# A minibinder against a bacterial iron-molybdenum cofactor biosynthesis protein

Target, a dinitrogenase iron-molybdenum cofactor biosynthesis protein: MRIAVTSTGETLESQIDPRFGRCAYYMIVETDTMDFEVIPNQFAMAAQGAGIQAAQFIISKGVRKIVSGDFGPNSAGILASAGIEMIRVPPGTTVKDAVEMAKSGTQPSSEQPRRIEPMGNPPVPPMYEIHSLKDELDNLKKEIEEIKDLLREIKENR

Starting binder, 69 residues: SDEIEEAIDFIIENFDNPYELRYFKEFLQEIKDNPDLSLEERLKKSKEFFDDYFVDSDEILEEMKKIFQ

Predicted starting complex, target first:
Amino acid sequence: MRIAVTSTGETLESQIDPRFGRCAYYMIVETDTMDFEVIPNQFAMAAQGAGIQAAQFIISKGVRKIVSGDFGPNSAGILASAGIEMIRVPPGTTVKDAVEMAKSGTQPSSEQPRRIEPMGNPPVPPMYEIHSLKDELDNLKKEIEEIKDLLREIKENR
Amino acid sequence: SDEIEEAIDFIIENFDNPYELRYFKEFLQEIKDNPDLSLEERLKKSKEFFDDYFVDSDEILEEMKKIFQ
Repeated sequence: MRIAVTSTGETLESQIDPRFGRCAYYMIVETDTMDFEVIPNQFAMAAQGAGIQAAQFIISKGVRKIVSGDFGPNSAGILASAGIEMIRVPPGTTVKDAVEMAKSGTQPSSEQPRRIEPMGNPPVPPMYEIHSLKDELDNLKKEIEEIKDLLREIKENR
Repeated sequence: SDEIEEAIDFIIENFDNPYELRYFKEFLQEIKDNPDLSLEERLKKSKEFFDDYFVDSDEILEEMKKIFQ
């Protein structure tokens, strides 16, 4: 199977880079042969959305699993939606050891969205697109105001 | 103050989508829930959070500093 790992260097003896979106290298490993490709992370220097772009890039590589130290929230959402298993390894783990852990599936840990119990969500009839977009915009505006209020509260409590 | 409101607006405008905003809200709640954190600790945590989104987080961190001070 094909897996991706984040790496500080270009060899199987390199350590896992703990940062998914801004790691130094991605390594794509074929676990049956241990053949691997090393790709410098072109998103490490992105002004915004490095984790999102990295997740889309990893999806394009056709991997089943991605091994890193930590995944940002946006990366985790995108990878989970694509059915890619996220595996977290401790600091100091080598690429070789991380590949062995991914082959056994010993840490199926993830920030995947928790299954939400279907409470209070009755079937909704088809709605006009205009009403759906309005509801989405209203929810986004509400979320922005909540964040602004949190920032104001943090300032005030100083 | 107008400076603080401008800082707030700048911080929020740098996020690209609703998922980022939701996770930022969770991050801010963590900061609020830990009032004993020093300015340095808050800025370090903010840098770790923002580094998933920005190559250079210096400008947004300067605005966050205005909130934490």

The starting binder lies against a helix near the target's C-terminus. Binder residues I8, I12, L21, F24, L28, I31, M64, I67 and F68 cover a hydrophobic stripe formed by the target's I144, I147, L150, L151 and I154. Salt bridges line the edges, joining the binder's E5, D9 and K32 to the target's R152, K148 and E153, respectively.

All structures and binding outcomes here are computed predictions, with no assay behind them. Each variant is made from the working design, the best so far, and compared with it.

## The loop after helix 3 and the helical contact

In the V55P variant, the predicted bond with the target is about as strong as in the working design. Position 55 sits in a binder loop, where neither valine nor proline makes a steady target contact. The pose shifts, but the more rigid residue brings no apparent benefit, and V55 stays.

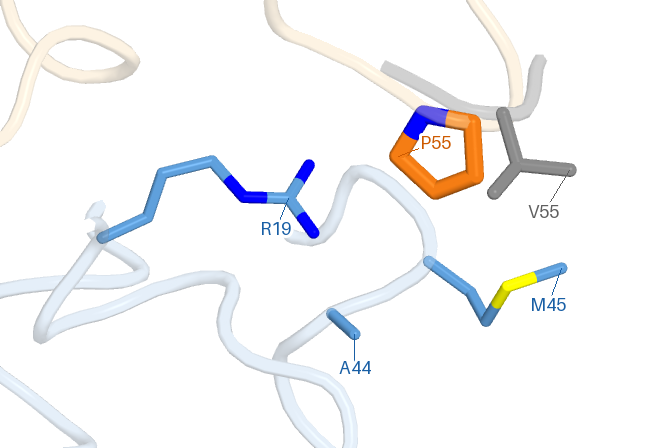
V55P near target R19, A44 and M45, with the old binder laid onto the new pose, the old side chain gray, the new one orange and target residues blue. Only one of the repeated predictions is pictured each time, with dashes for its possible hydrogen bonds; the description keeps to bonds found in a majority of the models.

Swapping in L28A and D51T is predicted to leave a weaker binder. L28, in helix 2, rests on the target's L150, L151 and I154, while D51, in helix 3, has no steady contact. The variant cannot be placed reliably on the target. Removing most of a leucine from the hydrophobic stripe is the likelier cause, although the two changes are not tested separately. Neither is kept.

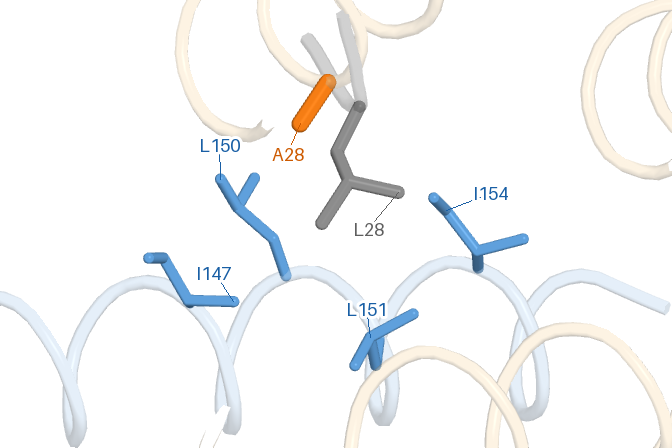
L28A beside target I147, L150, L151 and I154, with the variant laid onto the earlier pose.

Between the working design and the V55F variant, neither is predicted to be the better binder. The pose moves again, yet the larger ring finds no lasting partner on the target. As with proline, the side chain seems to matter little at this position, and valine remains.

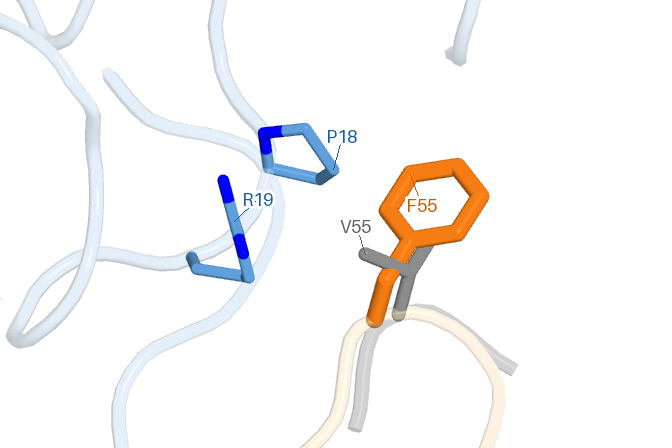
V55F near target P18 and R19, with the old binder laid onto the new pose.

## The start of helix 2

With E20K and R22A together, the bond with the target is predicted to be stronger. Both positions are in helix 2, where E20 had no steady contact and R22 only grazed the target's E143. In the shifted pose, K20 lies against the target's D70 and A22 against its P91. The binder's N17 also gains a hydrogen bond to D70, and its Y19 settles on the target's R88 and V89, while its K25 loses contact with L150.

The binder thus engages a second patch, made of target loops and a strand. Replacing a negative charge with a positive one plausibly eases the approach to D70, and a small alanine may let P91 come close. The credit cannot be divided between them, and both enter the working design.

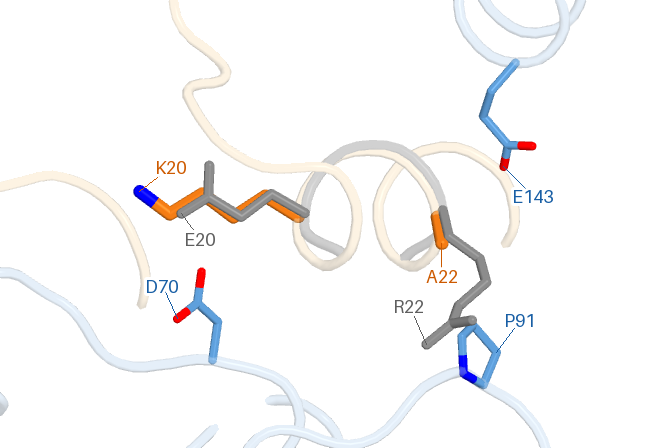
E20K and R22A with target D70, P91 and E143, the old binder laid onto the new pose.

Introducing N17S is expected to make the binder much stronger. This residue, in the loop just before helix 2, hydrogen-bonds to the target's D70 as either asparagine or serine. The one new contact is between the binder's Y19 and D70. The shorter serine may draw the helix closer, and serine is generally good at capping the start of a helix, but the contacts alone do not explain so large a gain. S17 is carried forward.

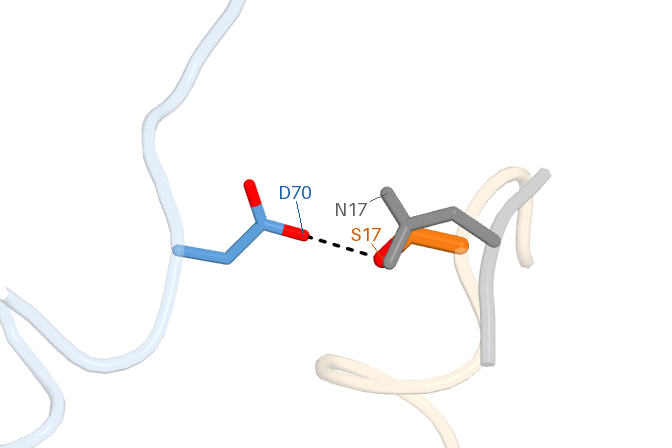
N17S beside target D70.

## The edge of helix 1 and the middle of helix 2

Of the working design and the I4V variant, neither comes out ahead in predicted binding. Both side chains touch the target's K155 from the start of helix 1. The extra carbon of isoleucine appears dispensable at this edge of the interface. The working design keeps I4.

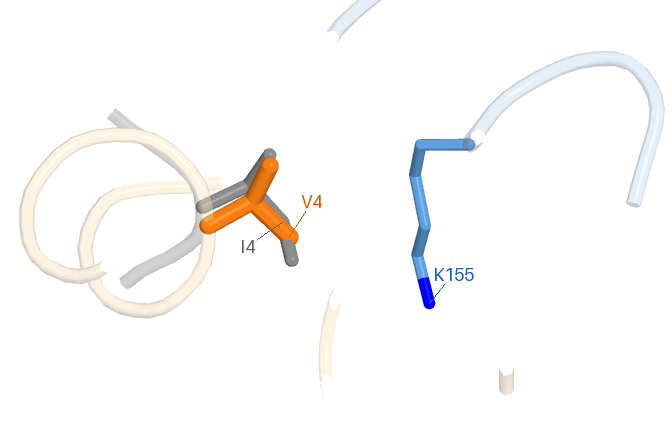
I4V beside target K155.

In the Y23W variant, the modelled bond with the target is stronger than in the working design. Y23, in helix 2, sits among the target's P18, G69, P90 and P91 and hydrogen-bonds to the backbone of V89 and P90. Tryptophan keeps the same packing partners and the bond to V89, giving up the one to P90. Prolines and glycine offer good surfaces for a flat aromatic ring, so the broader indole probably fills the space more fully. W23 joins the working design.

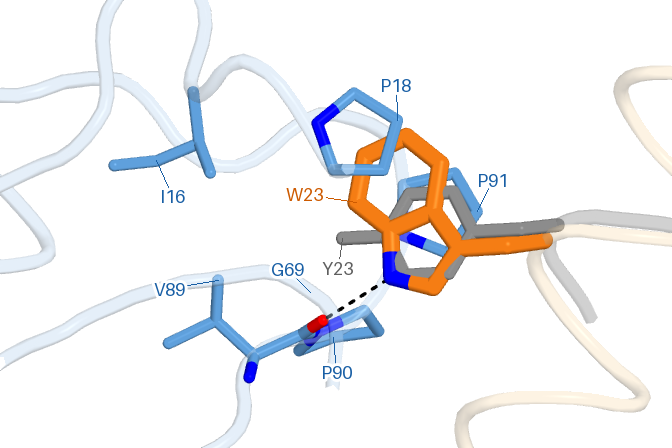
Y23W among target I16, P18, G69, V89, P90 and P91.

Swapping in W23S is predicted to leave a far weaker binder. Serine loses all of the tryptophan's contacts and touches only the target's R19. Nearby contacts also go: binder A22 leaves target P91, binder D52 leaves target R19, and binder Y53 loses its hydrogen bond to the backbone of target P18. A new contact between binder Y19 and target G69 does not compensate. The large ring seems to anchor this whole patch, and W23 is retained.

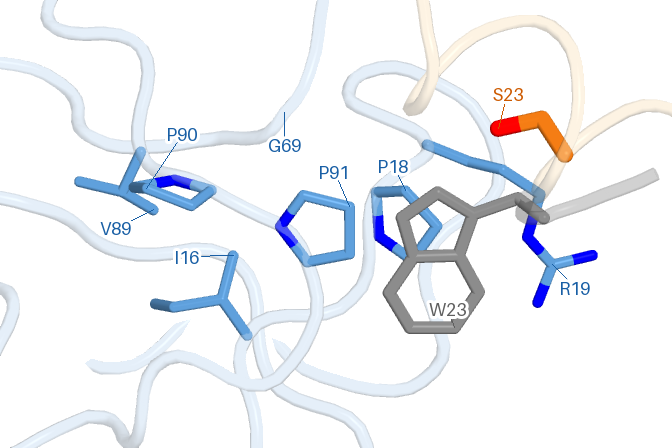
W23S among target P18, R19, G69, V89, P90 and P91.

## The face against the target helix

Of the working design and the I8K variant, the better predicted binder is the working design, by a wide margin. I8, in helix 1, packs against the target's K148 and L151, and with lysine there the model finds no dependable pose. A positive charge is probably unwelcome against a leucine and next to another lysine. I8 stays.

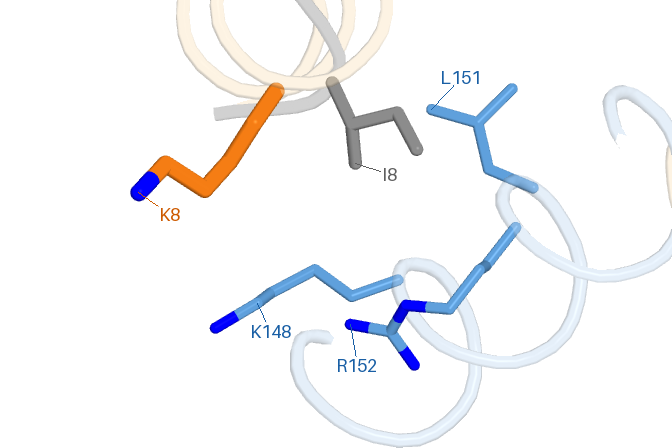
I8K near target K148, L151 and R152.

In the variant with F24W and K66E, predicted binding is much weaker. F24, in helix 2, covers the target's I147 and L151, while K66, in helix 4, makes a backbone hydrogen bond to its K155. The variant has no well-defined pose. Tryptophan may be too bulky for the middle of the stripe, but the charge reversal at 66 could also contribute. Both changes are dropped.

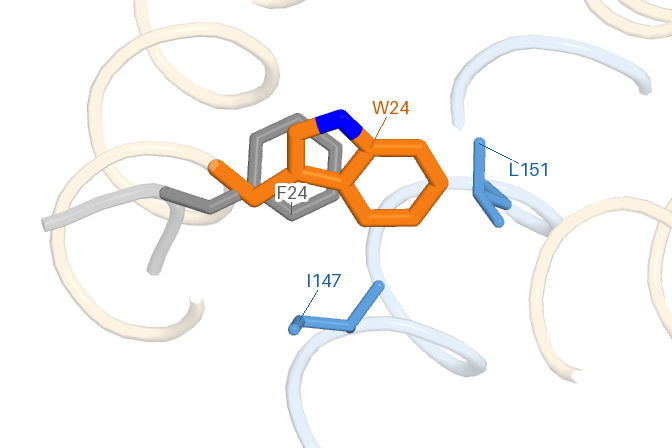
F24W beside target I147 and L151.

Making the L21A change is expected to weaken binding greatly. L21, in helix 2, rests on the target's I144 and I147, whereas alanine touches only E143. The binder's I12 loses I147, its F24 loses L151, and its D9 loses the salt bridge to K148, although its K25 regains L150. Leucine therefore seems both to cover the stripe and to keep its neighbours seated, and it is kept.

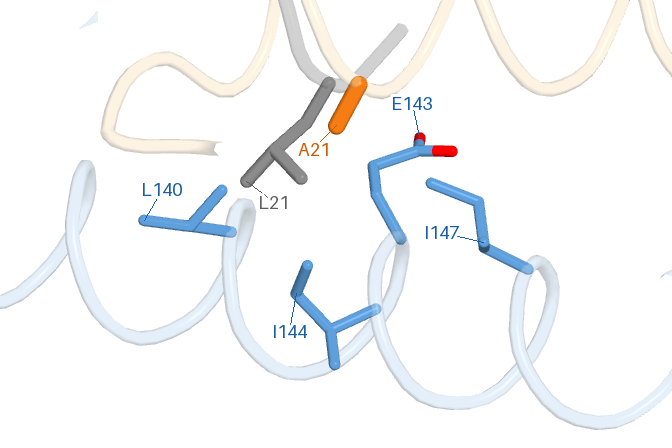
L21A near target L140, E143, I144 and I147.

Between the working design and the variant carrying I8W and I67L, the prediction strongly favors the working design. W8 keeps the target's K148 but trades L151 for I144 and I147, which the binder's I12 no longer reaches. In helix 4, I67 packed on the target's L151, I154 and K155, while L67 only brushes L151 and K155.

Binder D9 loses its salt bridge, binder E3 gains one to K155, and binder I4 picks up L151 and R152. This suggests that helix 1 readjusts around the bulky ring, though the loss cannot be assigned to either change alone. Both isoleucines remain.

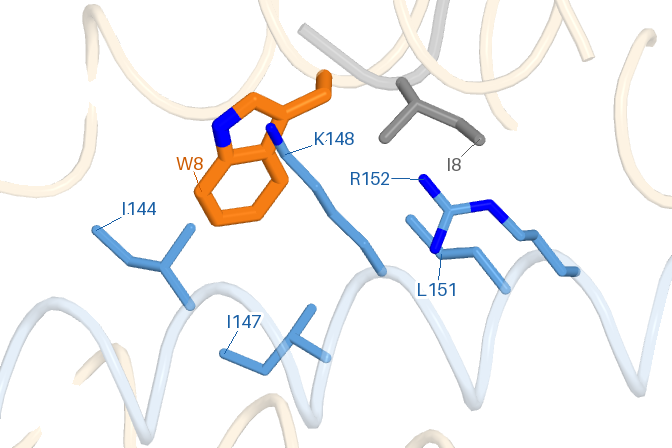
I8W among target I144, I147, K148, L151 and R152.

## Aromatic positions on both patches

In the Y53D variant, the computed bond with the target is far weaker than in the working design. Y53, in helix 3, packs on the target's D70 and hydrogen-bonds to the backbone of its P18. With aspartate the pose shifts, and D53 lies along the target's G72, P73 and N74, hydrogen-bonding to N74 and S75.

The binder's K20 and W23 also pick up contacts on that stretch, but its S17 loses D70 and its Y19 loses D70 and R88. Losing the ring and placing an acid near D70 may push the binder off its earlier seat, so new hydrogen bonds need not mean a better fit. Y53 stays.

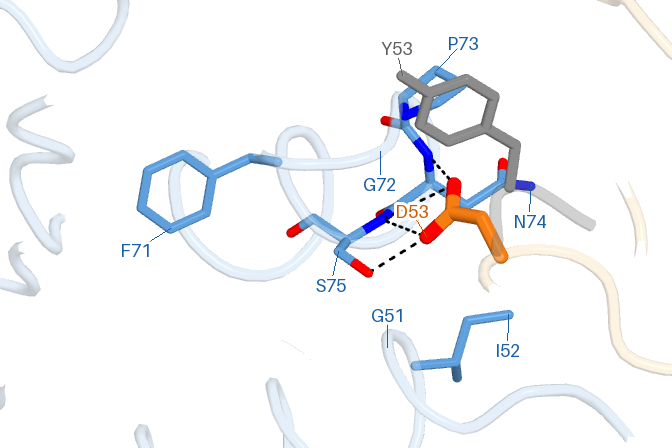
Y53D near target F71, G72, P73, N74 and S75.

Swapping in Y19H is predicted to give a weaker binder. Y19, early in helix 2, spans the target's D70, R88, V89 and P90. Histidine holds D70 and R88 but loses the other two, probably because its smaller ring covers less surface. The change is not adopted.

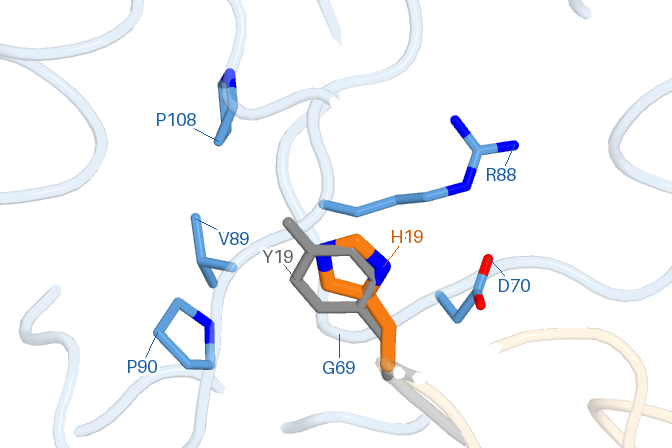
Y19H near target D70, R88, V89 and P90.

Of the working design and the F68I variant, the working design is expected to bind much better. F68, at the end of helix 4, packs on the target's I154, and the isoleucine variant cannot be positioned with confidence. That single contact hardly explains the size of the loss, so the ring may also support the binder's own fold. F68 is retained.

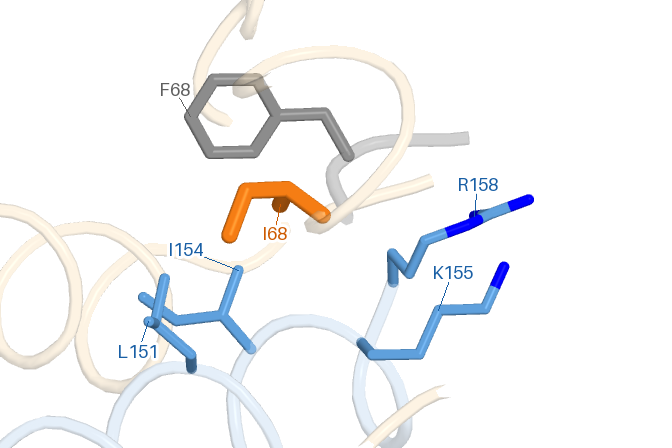
F68I near target L151, I154, K155 and R158, with the variant laid onto the earlier pose.

In the Y19T variant, the predicted bond with the target is weaker. Like histidine, threonine keeps the target's D70 and R88 while giving up V89 and P90. A small polar side chain apparently serves only part of this surface, and tyrosine stays.

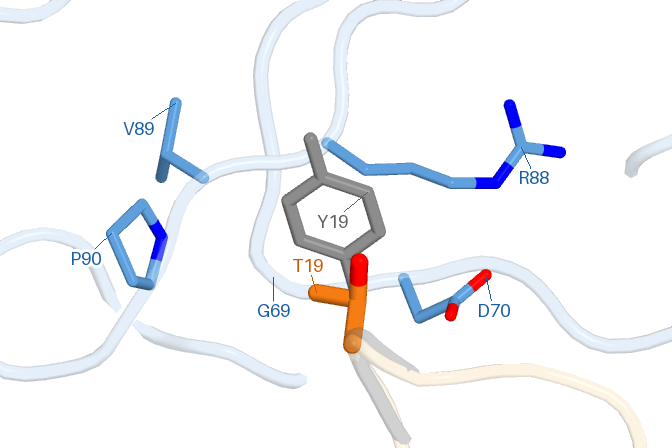
Y19T near target D70, R88, V89 and P90.

Putting in Y19I is predicted to leave a much weaker binder. Of the tyrosine's four target partners, isoleucine keeps only R88. All three replacements lose V89 and P90, but this one also loses D70, perhaps because a wholly nonpolar side chain suits that acid poorly. Y19 is kept.

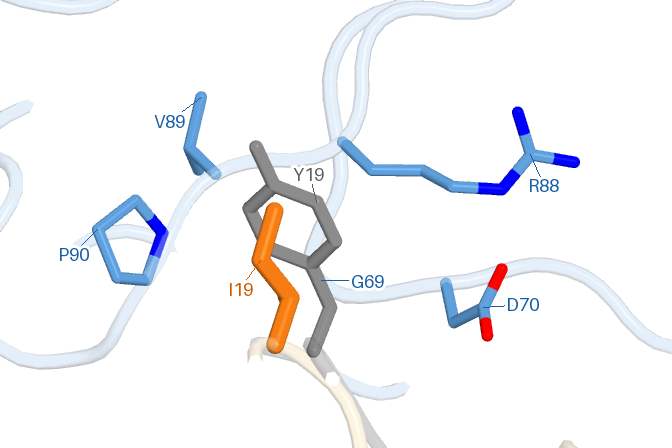
Y19I near target D70, R88, V89 and P90.

## What the target wants from a binder

The best design carries N17S, E20K, R22A and Y23W, and is predicted to bind far better than the starting binder, with a confidently modelled interface.

Final sequence: SDEIEEAIDFIIENFDSPYKLAWFKEFLQEIKDNPDLSLEERLKKSKEFFDDYFVDSDEILEEMKKIFQ

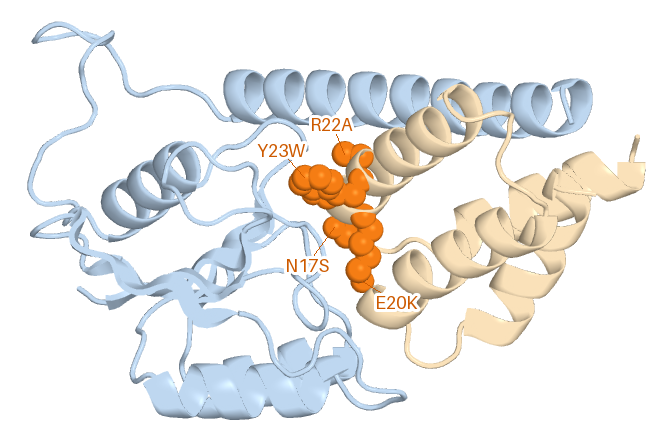
The whole final complex, with the target pale blue, the binder pale orange and the side chains that differ from the start as orange spheres.

The predictions favor a binder that holds two patches at once. Along the target helix, from I144 to I154, they favor closely fitted hydrophobic side chains: binder I8, L21 and F68, and probably F24, L28 and I67, which were changed only in pairs. A positive charge at 8, alanine at 21 and isoleucine at 68 are best avoided, and both variants that put tryptophan on this face fare badly.

On the target's loops and strand, the predictions favor large aromatics with a polar group. Binder W23 lies among target P18, G69, P90 and P91, binder Y19 reaches from target D70 to P90, and binder Y53 bridges target D70 and P18. Every smaller replacement tried at these positions lowers predicted binding. Around target D70, the favored arrangement is a hydrogen-bonding serine at binder position 17, the K20 and A22 pair, and no acid at 53. Position 4 tolerates valine, and position 55 appears permissive, though it was varied only before it came to rest on the target's P73.